Q: A lone phenylalanine is the only aromatic residue at this site on pyridoxine 5'-phosphate synthase from Alphaproteobacteria, shown here with a 64-residue minibinder.

Target: MRISLFVAPDPVQIEAARALNADIVELHTGTWCDLRAAGKDAEAESEFARLAAAAAQAADLGLEVHGGHGLDYVTARQMAGLPQVVELNIGHYIIGEAVFHGLESVIRRMRDVIAHGRTHLRTEQAA

Starting binder: MSLAERVIERALSNGELEFVSSDGVPYRLTSIEEYKENGVAKALFRFSSDDGREIELVASIRVQ

The predicted pose of the binder on its target:
């Protein structure tokens, strides 16, 4: 049994996750994804820097690092480039795309995109 | 044993349910709310500081 904490990419929340002796932190990518979708590029870049710093902080504390919420092909590739992130949780986007393109095709493309970001990263779908 | 009880038990193995952030601010666990989301057990943990800052974390159990 492993305990996962869903957290913002905020140093204090990572410290709280360590204090609770969690196994995993899942970094909430939703703000970053929303900023990109809104075309707010400078703010999105700043939020991604927060994600990168939180991933490093969590890994330094011995926590396993995941990411999720709102990821698409582009944001999944970019998250896969963070060396500390070992799993991405991508559900809603895959289901929506599968309606138009077929589930097998969407999953294969997502795995290819993530592989270009980093070798060995696993993707986990939410039901 | 509930999800919240399991998390608390693990945290107590390392100390109390308080911590001091790296910038010196103490936080205390102030509430725990257990609930289910789409059939999955979850627990919301809230920490508060003396100066009114508050953080929330959502715990869940991962299989594998």
């Amino acid at each position: 049994m492993r305990i996962s904490l869903f957290v913002a990419p905020d140093p204090v929340q990572i410290e709280a996750a360590r204090a609770l002796n969690a196994d995993i932190v899942e970094l909430h990518t939703g703000t970053w994804c929303d900023l990109r979708a809104a075309g707010k590029d400078a703010e999105a870049e700043s939020e991604f820097a927060r994600l990168a710093a939180a991933a490093a902080q969590a890994a330094d504390l011995g926590l396993e690092v995941h990411g999720g919420h709102g990821l698409d092909y582009v944001t999944a590739r970019q998250m896969a480039g963070l060396p500390q992130v070992v799993e991405l949780n991508i559900g809603h986007y895959i289901i929506g795309e599968a309606v138009f393109h077929g589930l097998e095709s969407v999953i294969r493309r997502m795995r290819d995109v993530i592989a270009h970001g980093r070798t060995h990263l696993r993707t986990e779908q939410a039901a | 044993m509930s999800l919240a009880e399991r998390v608390i038990e693990r945290a107590l193995s390392n100390g109390e349910l308080e911590f001091v952030s790296s910038d010196g601010v103490p936080y205390r666990l102030t509430s725990i709310e257990e609930y289910k989301e789409n059939g999955v057990a979850k627990a919301l943990f809230r920490f508060s500081s003396d100066d009114g800052r508050e953080i929330e974390l959502v715990a869940s159990i991962r299989v594998q």

How do they meet?

A: The binder's fourth strand pairs with the target strand carrying that phenylalanine, F6, while its sheet and first helix cover the target helix from V12 to L20. Every structure and binding verdict here is computed, with no experimental measurement behind it. Each round makes substitutions in the parent sequence, the best binder so far, and only an improvement replaces it.

Q: Binder A11, in the first helix, rests on target L20, and Y27, in the second strand, on target V12. Does A11I+Y27H leave predicted affinity intact?

A: Yes, it is about level, so the parent stays. I11 also reaches target I3, and H27 still meets V12. Binder V7 loses target L20, however, so gains and losses may cancel.

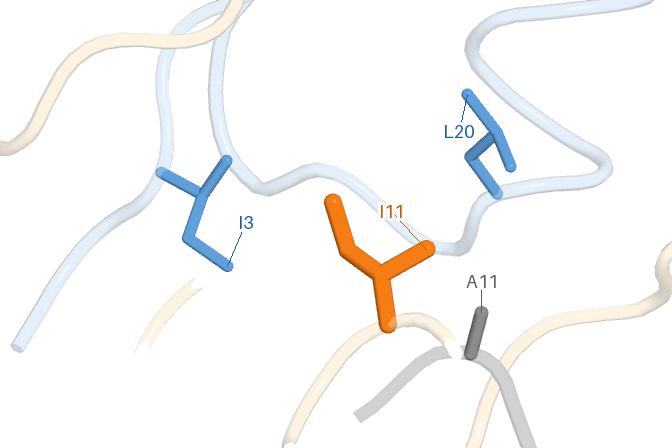
A11I near target I3 and L20, with the old binder laid onto the new pose, the old side chain gray, the new one orange and target residues blue. Only one of the repeated predictions is pictured each time, with dashes for its possible hydrogen bonds; some don't hold up in repeat predictions, and the text doesn't count them.

Q: Binder F47, in the third strand, covers target A16 and L20, while L57, in the fourth, lies against target L5, V7, A16 and A17. Is F47L+L57N harmful or helpful?

A: Harmful, the predictions suggest, and no reliable binding arrangement emerges. Shrinking one hydrophobic side chain and making the other polar probably leaves this greasy patch poorly covered.

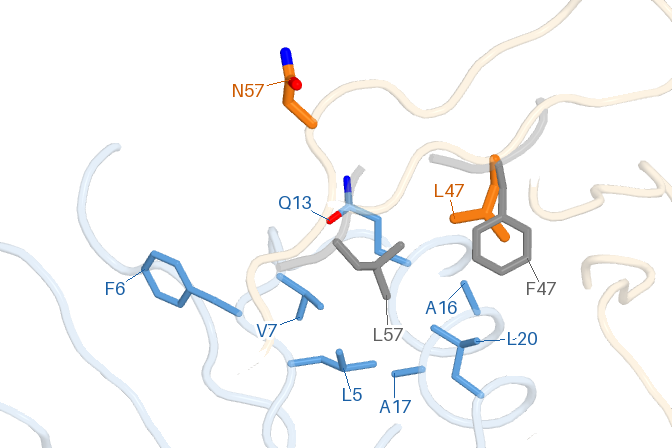
F47L+L57N laid onto the earlier pose, near target L5, V7, A16 and L20.

Q: Binder L17, in a loop, grazes target L20, and F19, in the first strand, lies across target V12, E15, A16 and A19. Does modelled binding survive L17F+F19Y intact?

A: No, it weakens, and the binder's placement becomes uncertain. Either the added hydroxyl or the bulkier loop residue could disturb the fit against the helix.

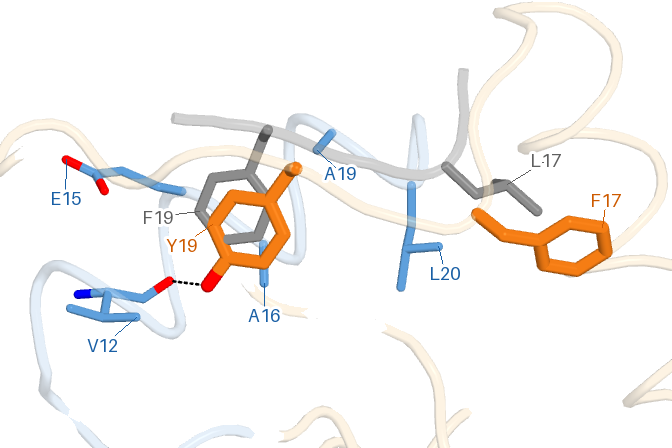
L17F+F19Y with target V12, E15, A16, A19 and L20.

Q: Binder F19 covers that helix, and A59, in the fourth strand, brushes target I3, S4 and L5. Does F19K+A59P preserve predicted affinity?

A: No, it drops sharply, leaving no dependable pose. Lysine brings charge to a largely nonpolar surface, and proline may distort the pairing strand, so either could contribute.

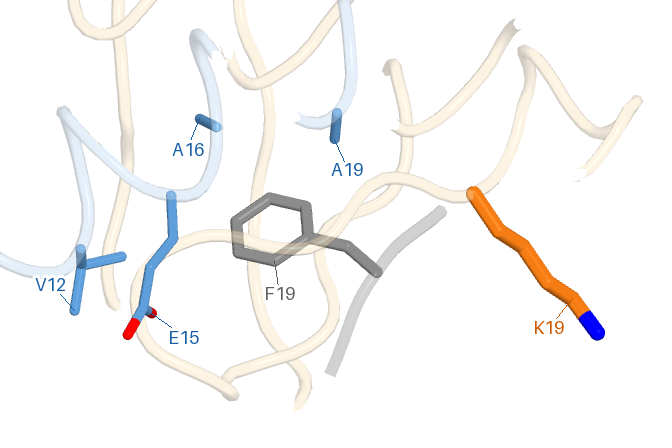
F19K laid onto the earlier pose, near target V12, E15, A16 and A19.

Q: Binder Q64, the terminal residue, only skims target R2. Does Q64N hurt or help?

A: Neither, by the prediction. The shorter amide skims R2 too, and a loose chain end probably contributes little.

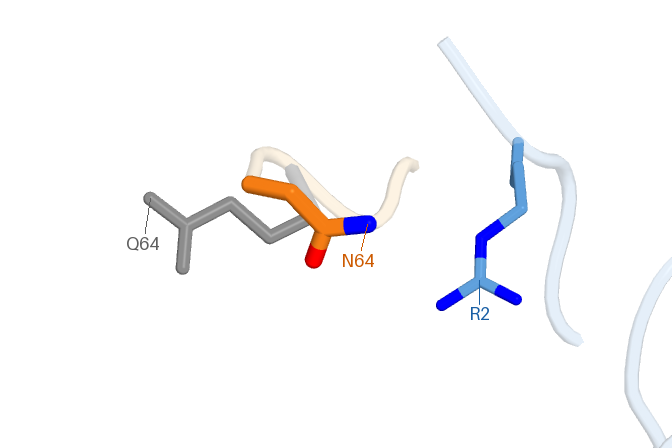
Q64N beside target R2.

Q: Binder E56, in the fourth strand, has marginal contact with target Q13. Does predicted binding come through E56T intact?

A: Yes, essentially unchanged. Threonine is just as peripheral, which suggests the negative charge does little for the interface.

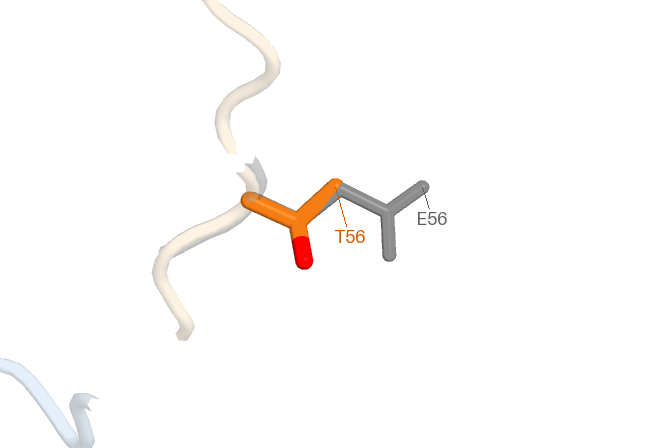
E56T, with no target residue close enough to draw.

Q: Binder Y27 touches target V12, and V58 shares a backbone hydrogen bond with target F6. Does Y27Q+V58F maintain the computed affinity?

A: Yes, roughly, and the parent stands. Q27 still meets V12, and F58 keeps the backbone bond without gaining side-chain packing. Both positions seem to allow some variety.

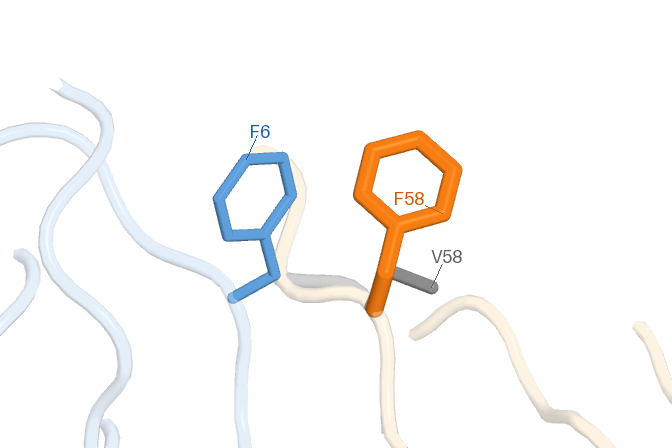
V58F beside target F6.

Q: Binder F47 sits over target A16 and L20, and V58 pairs with target F6. Is F47Y+V58I harmful or helpful?

A: Helpful, the modelling indicates, and this becomes the parent sequence. I58 keeps the backbone bond and now nestles against F6, while Y47 only grazes L20. A larger branched side chain, well suited to a strand, may explain the gain, but neither substitution is tested alone.

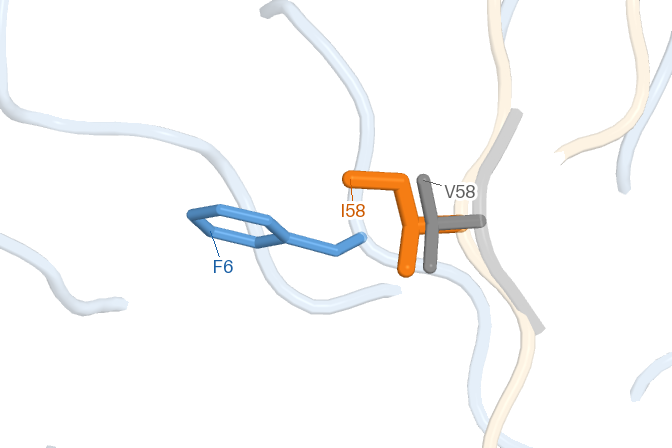
V58I beside target F6.

Q: Binder A59 now lightly touches target S4 and L5. Does modelled binding withstand A59P?

A: No, it weakens. P59 presses against L5, but binder I58 loses its packing with target F6. Proline lacks an amide hydrogen and restricts the backbone, which probably strains the strand.

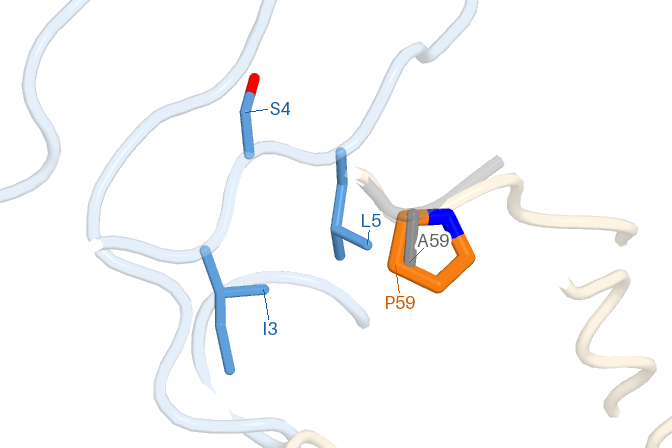
A59P with target I3, S4 and L5.

Q: In this parent, binder F19 contacts target V12, A16 and A19, and L57 contacts target V7, Q13 and A16. Does F19E+L57K leave predicted affinity intact?

A: No, it falls steeply, and no trustworthy complex forms. Both substitutions put charge on a mostly nonpolar surface, where shedding water is likely to be costly.

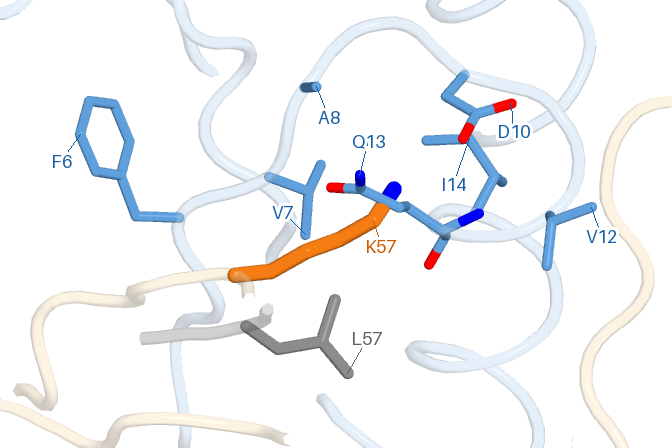
L57K laid onto the earlier pose, near target F6, V7, V12 and Q13.

Q: Binder Y47 makes only glancing contact with target L20. Is Y47R harmful or helpful?

A: Very harmful, according to the prediction, with no convincing pose. The light contact alone does not explain that. The ring may support the binder's own core, or arginine may sit badly beside the hydrophobic helix face.

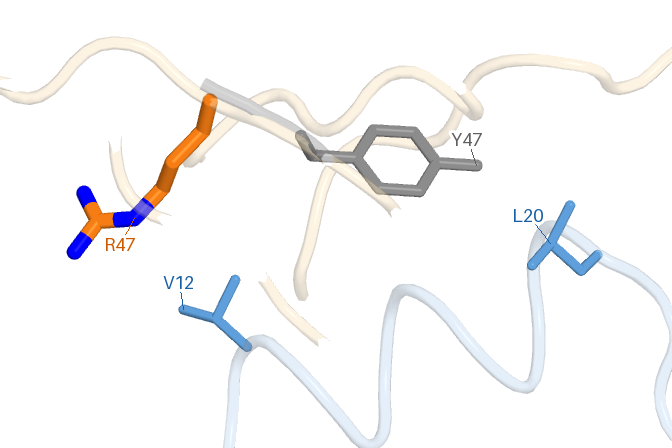
Y47R laid onto the earlier pose, near target V12 and L20.

Q: Binder F19 and L57 both touch target A16 and its neighbors. Does predicted binding survive F19I+L57K intact?

A: No, it weakens greatly, and the placement is again unreliable. Position 19 stays hydrophobic this time, which casts suspicion on K57, though isoleucine may also be a poor stand-in for the ring.

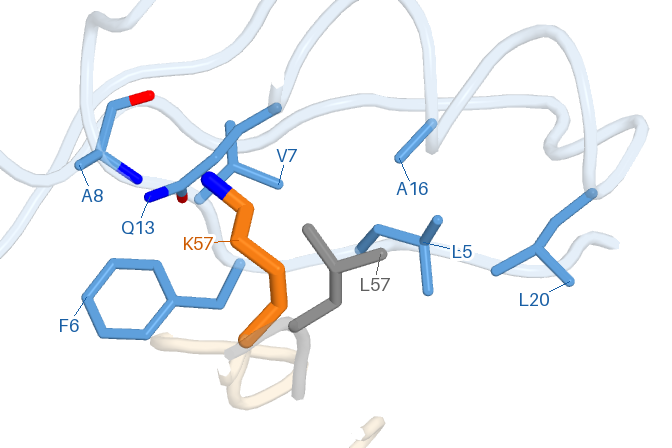
F19I+L57K's lysine laid onto the earlier pose, near target L5, V7, A16 and L20.

Q: Binder F19 spans target V12, A16 and A19, and Q64 now leans on target R2. Does F19S+Q64M preserve modelled affinity?

A: No, it drops. M64 still meets R2, but S19 has no stable contact, and binder S22 loses its hydrogen bonds to target E15. Nearby residues pick up contacts, yet apparently cannot replace the ring's coverage.

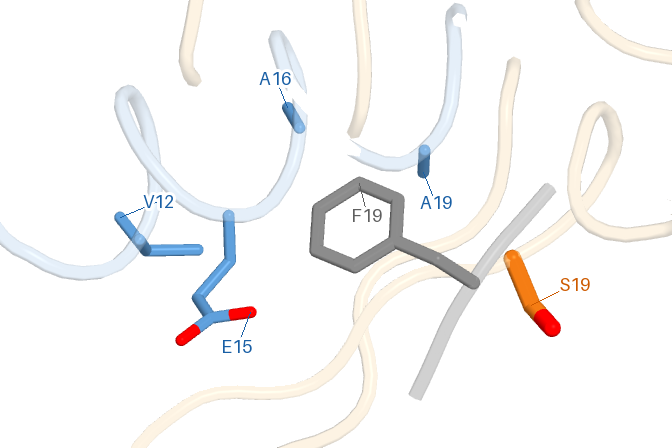
F19S with target V12, E15, A16 and A19.

Q: Binder E16, in the loop after the first helix, just reaches target A19. Does E16G hurt or help?

A: It is predicted to help, and joins the parent sequence. Glycine makes no lasting contact, but binder V7 regains target L20, F19 regains target E15, and N14 hydrogen-bonds to the backbone of target R18. Glycine's freedom may let the loop turn more easily and its neighbors settle.

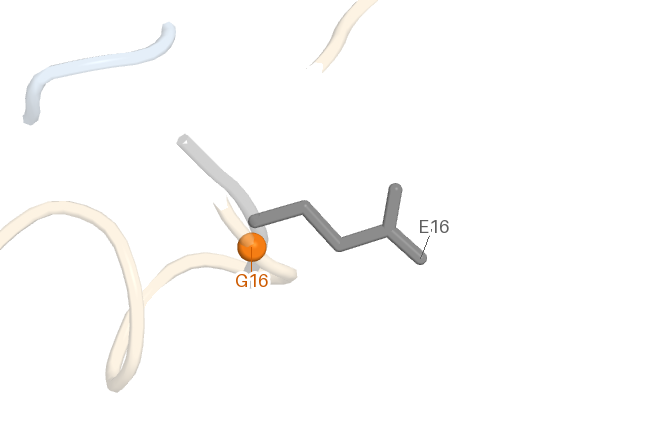
E16G, with no target residue near enough to appear.

Q: Binder I58 is paired through its backbone with target F6. Does computed binding come through I58H intact?

A: No, it weakens, although the backbone bond remains. Valine, phenylalanine and isoleucine all appear workable here, so histidine's polarity may be the drawback beside F6.

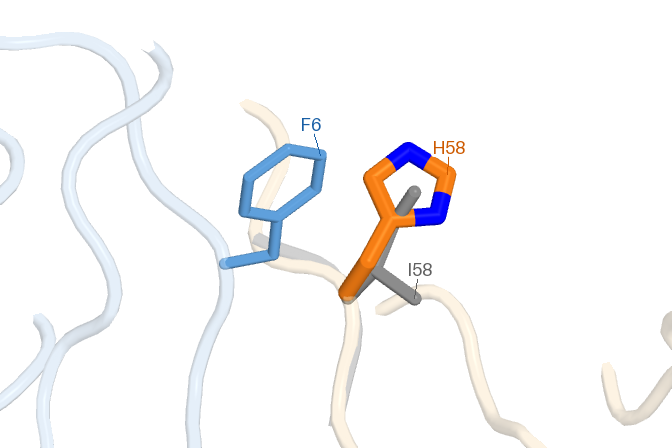
I58H beside target F6.

Q: In the first helix, binder V7 touches target I3 and L20. Binder R10 lies along target I3, hydrogen-bonds to the backbone of target N21 and forms a salt bridge with target D23. Does V7I+R10F maintain predicted affinity?

A: No, it drops sharply. F10 contacts I3 and N21 but can make neither polar link. I7 only brushes I3, and binder N14 loses its bonds to the backbone of target R18 and A19. Losing the arginine is a plausible cause, though crowding by isoleucine may contribute.

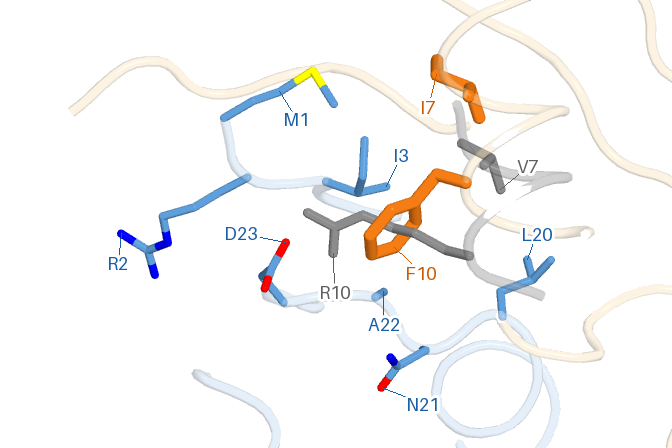
V7I+R10F with target I3, L20, N21 and D23.

Q: Binder S13, in the same helix, is at the fringe of target N21. Is S13E harmful or helpful?

A: Neither, as modelled, so the parent keeps serine. Glutamate stays at the fringe, probably facing mostly solvent.

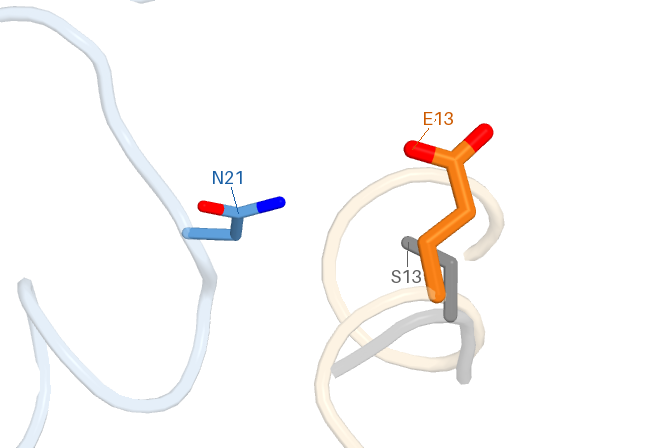
S13E beside target N21.

Q: Binder Y27 rests on target V12, while R62 pairs with the backbone of target R2 and lies against target S4 and I24. Does predicted binding survive Y27W+R62I intact?

A: Yes, and it improves, giving a new parent sequence. The contact partners are unchanged, so they do not explain the gain. Tryptophan may cover V12 more fully, or isoleucine may favor the strand and remove a positive charge near R2.

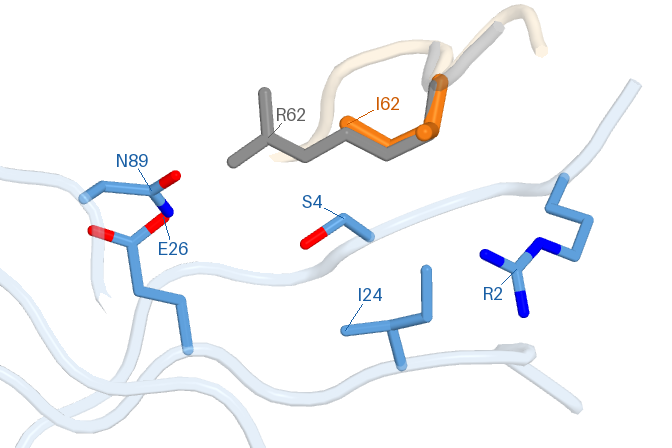
R62I with target R2, S4 and I24.

Q: Binder R6, in the first helix, lies against target M1. Does R6I leave modelled affinity intact?

A: Yes, it is about the same, and the substitution is not kept. I6 touches target I3 as well as M1, but extra contact at this edge seems to add little.

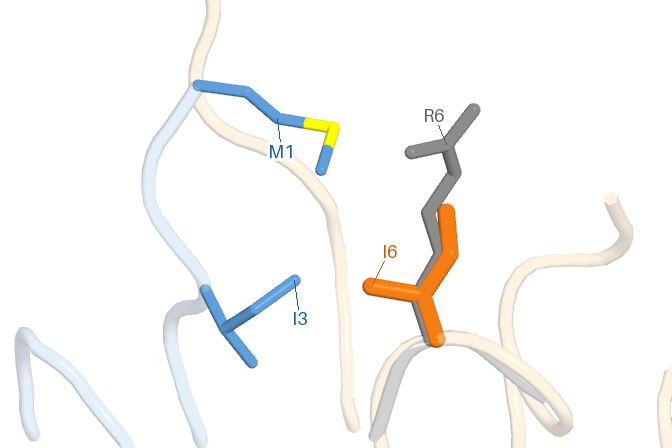
R6I with target M1 and I3.

Q: Which design is best overall?

A: The one carrying E16G+Y27W+F47Y+V58I+R62I, which has a confidently modelled interface and is predicted to bind far better than the starting binder.

Final binder: MSLAERVIERALSNGGLEFVSSDGVPWRLTSIEEYKENGVAKALFRYSSDDGREIELIASIIVQ

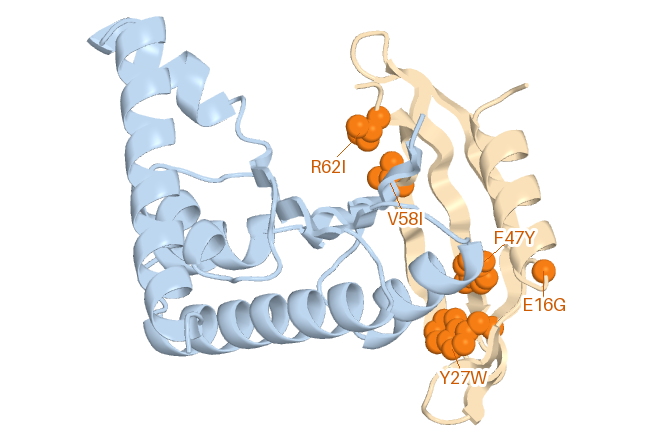
The whole final complex, with the target pale blue, the binder pale orange and the side chains that differ from the start as orange spheres.

Q: What does this target want from a binder?

A: The predictions favor a strand whose positions 58, 60 and 62 pair with the backbone of target F6, S4 and R2, with isoleucine at 58 and 62 in the best design. They favor hydrophobic cover for the target's helix and adjoining strand: phenylalanine at binder 19, leucine at 57 and an aromatic ring at 47. Binder 27 tolerates several side chains over target V12, with tryptophan in the best design.

At the rim, they favor keeping binder R10 for target N21 and D23, along with V7 and the hydrogen-bonding N14 and S22, and placing glycine at 16. Binder positions 6, 13, 56 and 64 look permissive. They disfavor proline at 59, histidine at 58, arginine at 47, and charged or small polar residues at 19 and 57, although the evidence for those two positions comes only from paired substitutions.